The starting design was an antibody Fv modelled against a cupin domain-containing protein from the TACK group, with CDR-H3 making most of the contacts. All structures and outcomes here were computed rather than measured, so each statement about binding is a prediction drawn from a modelled interface.

Target sequence: MIKKITPKEYFTSERCYVAENYSTETVSIARATVKPGVTTKAHHLKNSVQEIYIITSGKGKVQIGNLEPTEVSPGDVVVIPANTSQKISNIGKSDLVFYCVCTPRFTEECYIDEEPEEP

Starting design: VH: QVQLQQSGPRLVRPSQTLSLTCAISGTSVKKRNGFWSWIRQSPSRGLEWLGRTILGARPLDDYAVSVKSRITVNPDTSRNQFTLQLNSVTPEDTALYYCARDYFTGRYGTLGFPYWGQGTLVTVSS VL: QSALTQPASVSGSPGQSITISCTGTSSNIGGYDSVSWYQQHPDKAPKVLLYEVSKRPSGVSSRFSGSKSGNTASLTISGLQAEDQADYHCSSAARRNIPVFGGGTKLTVL

Predicted starting complex, target first:
């Protein structure tokens, strides 16, 4: 089976744009787009959900748990264990685009927002 | 307190454009923590979501399939409001129109619509 | 033609509990926990009672509760009161956060 990703994106609570691709009980895959100068909301995933970013274009700086912020470029893979804080900044002049792979699949139940916003 | 105040005509002729405005107080249309929506209600269709907007560098307006070819929803940051334009109206567009605000929860969820405008009954007839 | 199916009407007596159903598919209710419920009195805008299936906003009575099983969400009103007489709407903002609504249920308190 081949899943073609549509260009249609949705703005999300993490201040990035997401295009959904594929989801089963064991894995979910989406494409994320972060505009220049934007940093996503810090969050972590519970329920043993690991998240992986696969950088496809642009230039980012990722913060994982208590590790030092690290620059990422196309081809880099960022592996984020469950219960580990994560956020990523677009430090370039073009869109930062990456795939988000969650194993097992992402559900809203697993998402813990570390930067709740007032309405 | 967040409040949504609607304005616009109550009678529109067939084939004309229906234009409504939703003025915002207590918060800013610039906030990207949810969407700004238009919803209408009629006896035959009940509540019907029409479309939404969110301020951003890339347009992300989403519209219901039933009106997609005729609708535009725009933010207006200078007046802290957002608008509905519905072109080529027919009597089937007669309804009570609401603007509404939602808020994100989690990654993709929303709080539903905790804030609604007062409603504007729009009649489309000759 | 509503994406979500609700009974057209329900009735109950003061003090009773009643349940209003909202049935969809796996693509809007079964696969997501994004169901909301609204109360609408005559000539008033809808008021959110519940979101995310069962969560109550501040100021909403605990007599209102929600649940979901498979593709059916339920609103339960316990200790029915005369002021509960209203229309009740369900919605789901499933995939893409695009809301769909049920056809509405008129509750009559006898």

Residues are numbered sequentially along each chain, without an antibody scheme. In CDR-H3, VH F104 lay against target F11 to S13, while the backbone of VH G106, R107 and Y108 hydrogen-bonded to target S13 and E108. VH I54 and L60 also met target F11, CDR-H1 reached the target's acidic tail, and VL R95 formed a salt bridge with target E20.

The first variant, G to P at position 106 of VH, ranked far worse than the start. The glycine backbone had hydrogen-bonded to target S13, and with proline no reliable pose emerged. Proline lacks an amide hydrogen and restricts the backbone, so it may have disallowed a loop shape open to glycine. The start was retained.

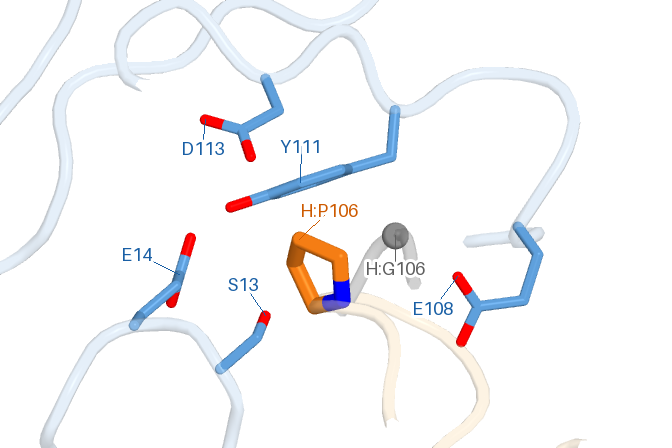
VH G to P at position 106, overlaid on the earlier pose, with the old residue gray, the new one orange and target S13, E14, E108, Y111 and D113 blue. Dashes in these pictures mark polar contacts in a single prediction; some don't hold up in repeat predictions, and the text doesn't count them.

With R to K at position 107 of VH and R to G at position 96 of VL, predicted affinity increased. Lysine kept arginine's salt bridge to target E14 and its backbone bond to S13, and rested against T12 and F106. VL R96 had only grazed target Y10, whereas glycine made a backbone-to-backbone hydrogen bond with target E9. Either mutation could account for the gain, and both were carried forward.

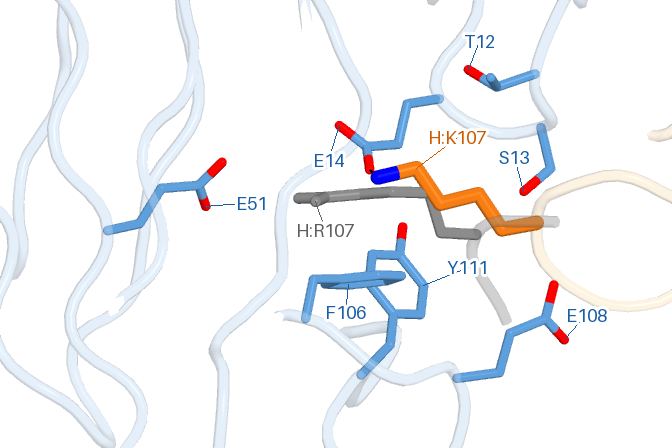
VH R to K at position 107, among target T12, S13, E14, F106, E108 and Y111.

A to S at position 57 and G to D at position 106, both in VH, gave much lower predicted affinity and were dropped. VH A57 had just brushed target G37, and VH G106 had bonded to target S13. The variant could not be placed with confidence. Aspartate may have strained the loop or been repelled by target E108, though its effect was not isolated.

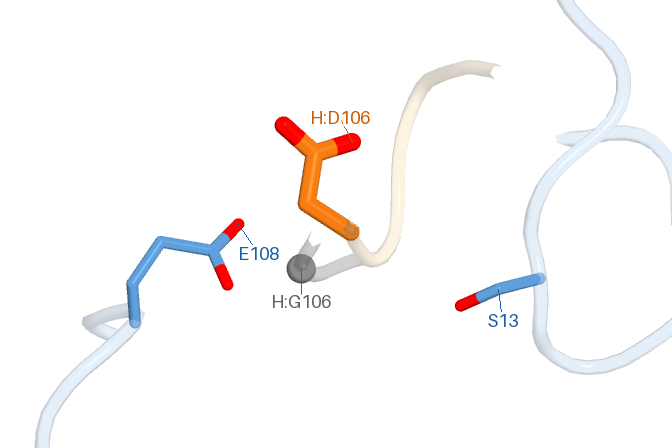
VH G to D at position 106, beside target S13 and E108.

The variant pairing K to S at position 31 of VH with R to D at position 95 of VL ranked far worse and was set aside. VH K31 had contacted target E117 and the backbone of E118, while VL R95 had met target P7 and formed a salt bridge with E9. No dependable pose remained. Both mutations removed positive charge near glutamates, which plausibly mattered.

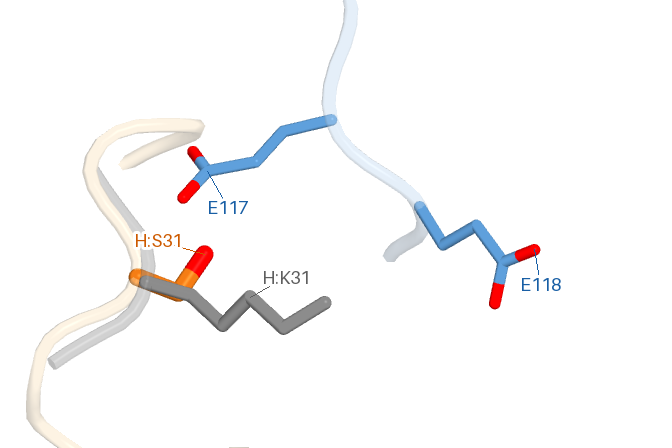
VH K to S at position 31, overlaid on the earlier pose near target E117 and E118.

Predicted affinity decreased sharply with K to T at position 107 of VH. Lysine had spanned target T12, E14 and F106, but the threonine variant had no trustworthy placement. A short, polar side chain probably replaced neither the salt bridge nor the packing of lysine's long hydrocarbon stem. Lysine stayed.

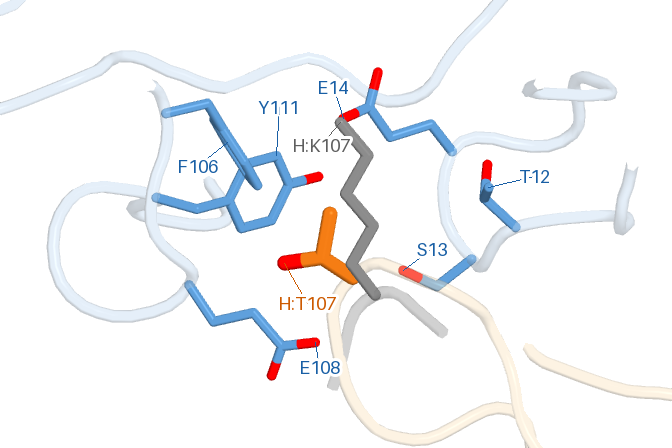
VH K to T at position 107, with target T12, E14, F106 and their neighbours.

For K to F at position 107 of VH, predicted affinity was much higher. The ring gave up the salt bridge but kept contact with target T12, E14 and F106 and added V18, E108 and Y111, while the backbone bonded to both S13 and E108. Elsewhere, VH I54, L60 and F104 picked up target R15, V38 and T12, respectively. Filling this partly aromatic pocket appeared to be worth more than pairing charges. This became the best design so far.

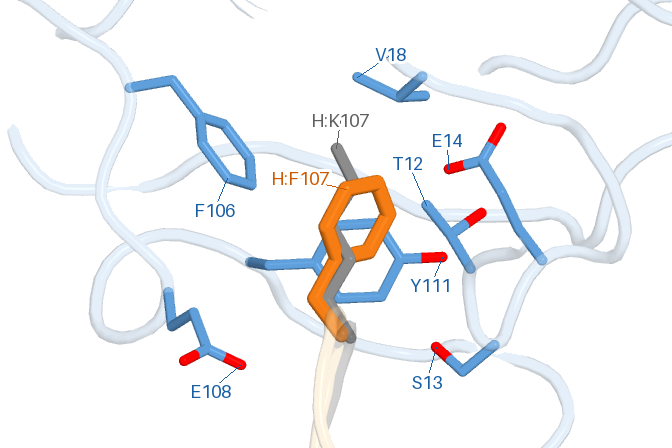
VH K to F at position 107, among target T12, E14, V18, F106, E108 and Y111.

F to N at position 107 of VH ranked far worse, so phenylalanine was kept. The variant's position on the target was uncertain. Like threonine, asparagine is small and polar, and likely a poor substitute for a ring lying against target V18, F106 and Y111.

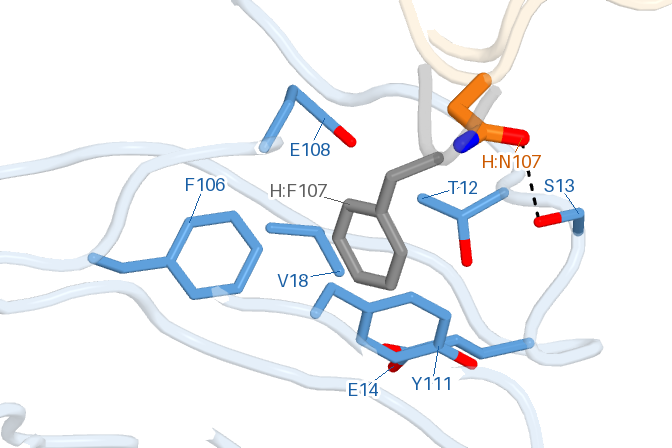
VH F to N at position 107, with target V18, F106, Y111 and nearby residues.

After F to V at position 107 of VH, predicted affinity was lower. Valine held both backbone bonds and still touched target T12, E108 and Y111, but lost E14, V18 and F106, although VH Y108 took up contact with target V18. A small nonpolar group seemed enough to keep the pose without filling the pocket. Phenylalanine again remained.

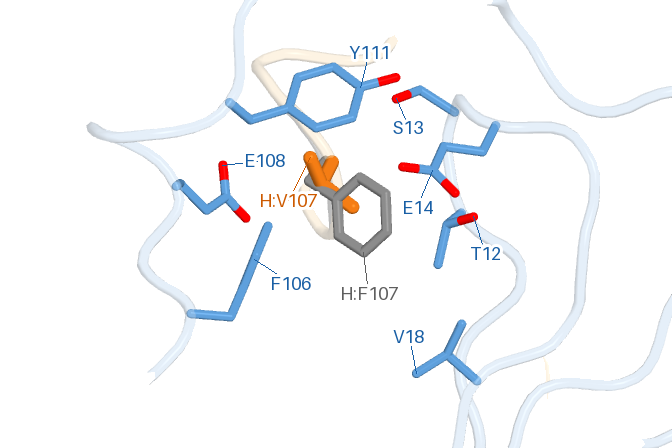
VH F to V at position 107, among target T12, E14, V18, F106, E108 and Y111.

The next variant combined L to F at position 60 and Y to L at position 108 of VH with Y to N at position 32 of VL, and ranked far worse. VH L60 had lain against target F11, K35 and V38, VH Y108 against target Y10, T12, F106 and E108, and VL Y32 against target K8 and Y10. Losing two rings around target Y10 may have been costly, but no reliable pose was available to show it. None of the three was kept.

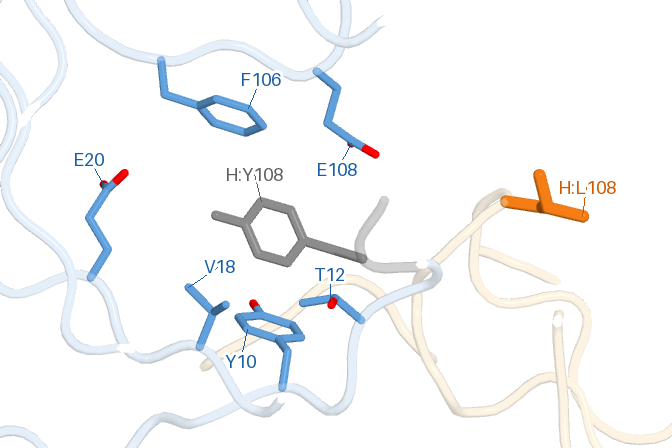
VH Y to L at position 108, overlaid on the earlier pose with target Y10, T12, V18, E20, F106 and E108.

Three VH mutations, R to T at position 32, G to L at position 56 and F to Y at position 107, together increased predicted affinity. VH R32 had formed salt bridges with target E115 and E117 but sat close to the like-charged R15; threonine hydrogen-bonded to both R15 and E117. Leucine reached target R15 and V38, where glycine had made no lasting contact. Tyrosine kept most of phenylalanine's packing, losing target V18 and adding a hydrogen bond to E14. VH N33, I54 and L60 lost their packing with target E117, R15 and V38, respectively. The contributions could not be separated, and all three entered the best design so far.

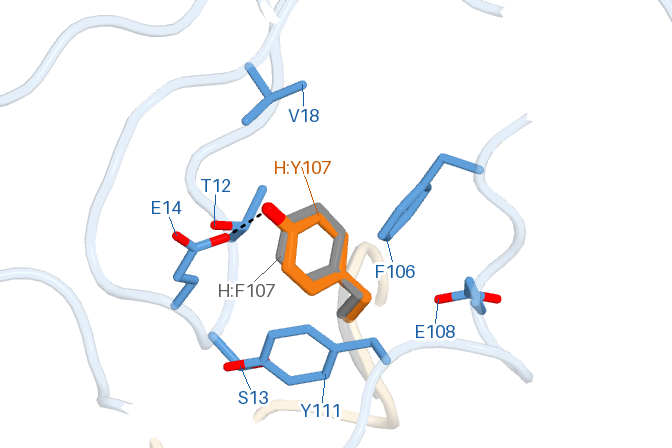
VH F to Y at position 107, among target T12, S13, E14, V18, F106, E108 and Y111.

With T to I at position 27, T to H at position 32 and F to L at position 35, all in VH, predicted affinity was much lower. Isoleucine lost a marginal contact with target P119, histidine stayed against target E117 without threonine's side-chain hydrogen bonds, and leucine no longer reached target F11. VH L56 also left target R15 and V38. New contacts from VH N33 to target R15 and VH I54 to target F11 apparently did not compensate, and the variant was discarded.

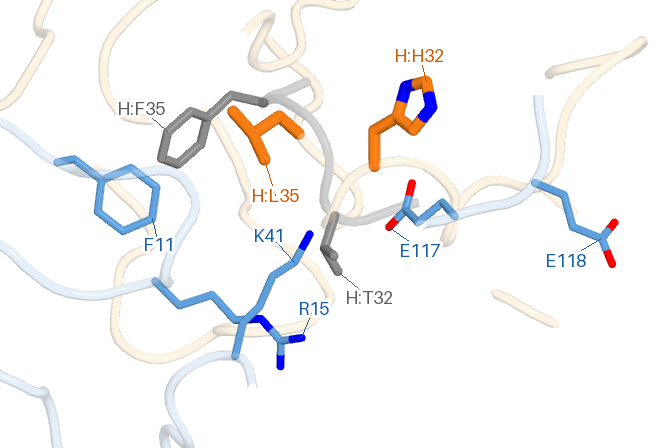
VH T to H at position 32 and F to L at position 35, with target F11, R15, K41, E117 and E118.

G to L at position 106 of VH, together with Y to W at position 32 and R to N at position 95 of VL, ranked far worse and was not kept. The replaced residues had contacted target S13, K8 to Y10, and E9, respectively. The model gave no credible pose. The result fitted a need for glycine at VH 106, though either VL mutation could have contributed.

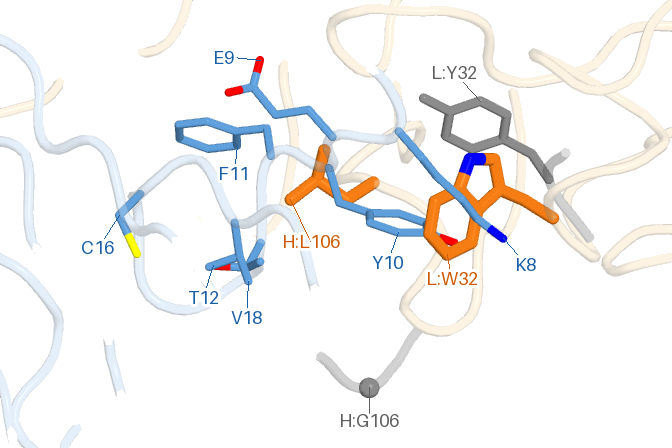
VL Y to W at position 32 and VH G to L at position 106, overlaid on the earlier pose with target K8 to T12, C16 and V18.

G to W at position 31 of VL left predicted affinity essentially unchanged. Tryptophan preserved the backbone hydrogen bond to target K8 and added packing against P7 and K8. The contacts did not explain why this brought no gain, and glycine was retained.

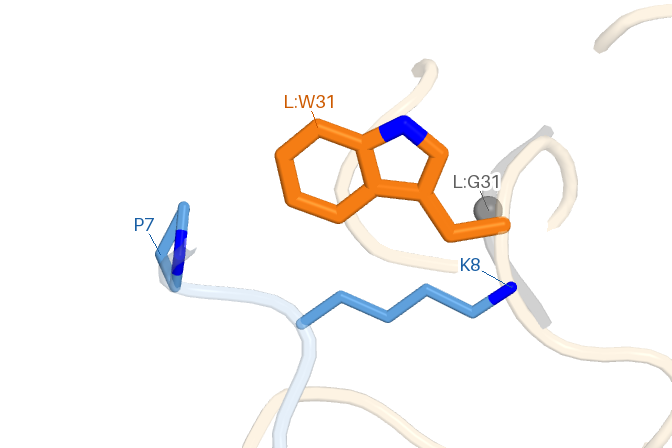
VL G to W at position 31, beside target P7 and K8.

Y to R at position 107 and Y to N at position 108 of VH decreased predicted affinity greatly. The pose shifted, and arginine left the pocket at target F106 and Y111 for Y10 and a salt bridge with E20. Asparagine made no stable contact, whereas VH Y108 had covered target Y10, T12, F106 and E108 and hydrogen-bonded to E20. CDR-H2 contacts were rearranged too. The tyrosine pair, which was kept, probably held CDR-H3 in place.

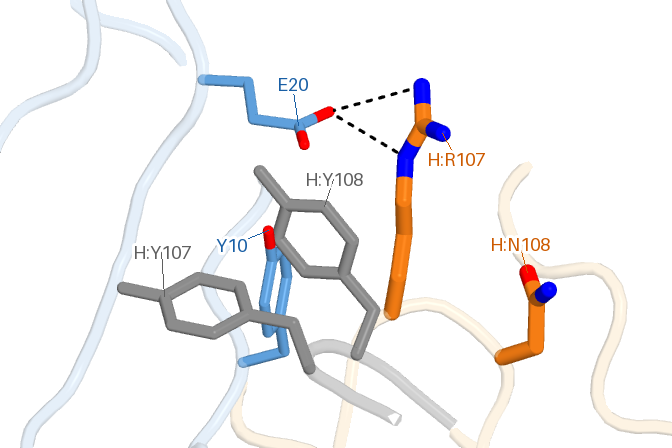
VH Y to R at position 107 and Y to N at position 108, near target Y10 and E20, with the earlier binder overlaid on the variant's pose.

A variant carrying N to W at position 33 and F to M at position 35 of VH, plus Y to W at position 32 of VL, ranked far worse and was dropped. VH N33 had hydrogen-bonded to target E117 and E118, VH F35 had rested on target F11, and VL Y32 had engaged target K8 to Y10. The bulky tryptophans may have crowded these sites, but without a confident placement the cause stayed unresolved.

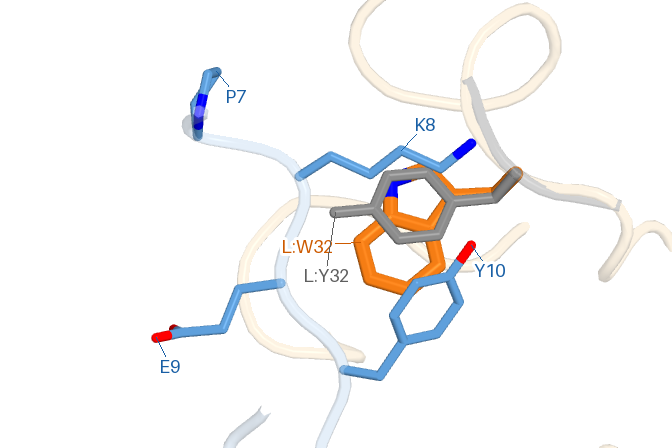
VL Y to W at position 32, overlaid on the earlier pose with target P7, K8, E9 and Y10.

The best design overall differed from the start by VH T32, L56 and Y107 and VL G96. Its predicted affinity was far higher, and its interface was modelled with confidence.

Final design: VH: QVQLQQSGPRLVRPSQTLSLTCAISGTSVKKTNGFWSWIRQSPSRGLEWLGRTILLARPLDDYAVSVKSRITVNPDTSRNQFTLQLNSVTPEDTALYYCARDYFTGYYGTLGFPYWGQGTLVTVSS VL: QSALTQPASVSGSPGQSITISCTGTSSNIGGYDSVSWYQQHPDKAPKVLLYEVSKRPSGVSSRFSGSKSGNTASLTISGLQAEDQADYHCSSAARGNIPVFGGGTKLTVL

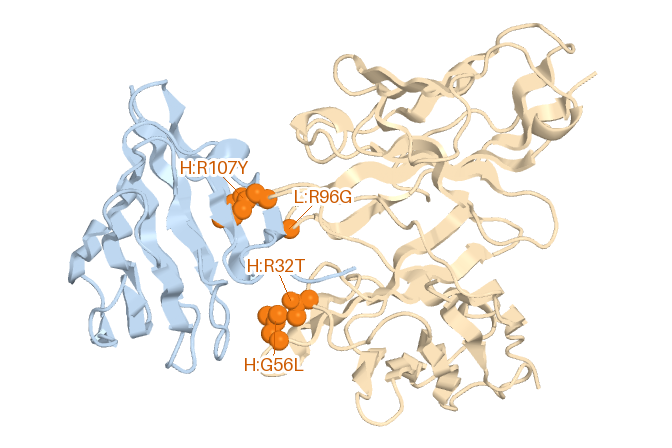
The final complex, with the target pale blue, the binder pale orange and side chains that differ from the start as orange spheres.

The predictions favored an interface centred on CDR-H3, most clearly an aromatic ring at VH 107 against target T12, E14, F106, E108 and Y111, and glycine at VH 106 bonding to target S13. Valine at VH 107 ranked below phenylalanine, and threonine or asparagine there, or proline at VH 106, were strongly disfavored.

The other preferences were less certain, resting on contacts and combined mutations. They pointed to tyrosines at VH 108 and VL 32 around target Y10, and to nonpolar side chains at VH 35, 56, 60 and 104 over target F11 and V38. At the edges, they favored compact hydrogen-bonding residues at VH 32 and 33 near target R15 and the acidic tail, positive charge at VH 31 and VL 95, and glycine at VL 96 beside target E9. They argued against removing those rings or charges, or putting bulky groups in place of the compact CDR-H1 residues.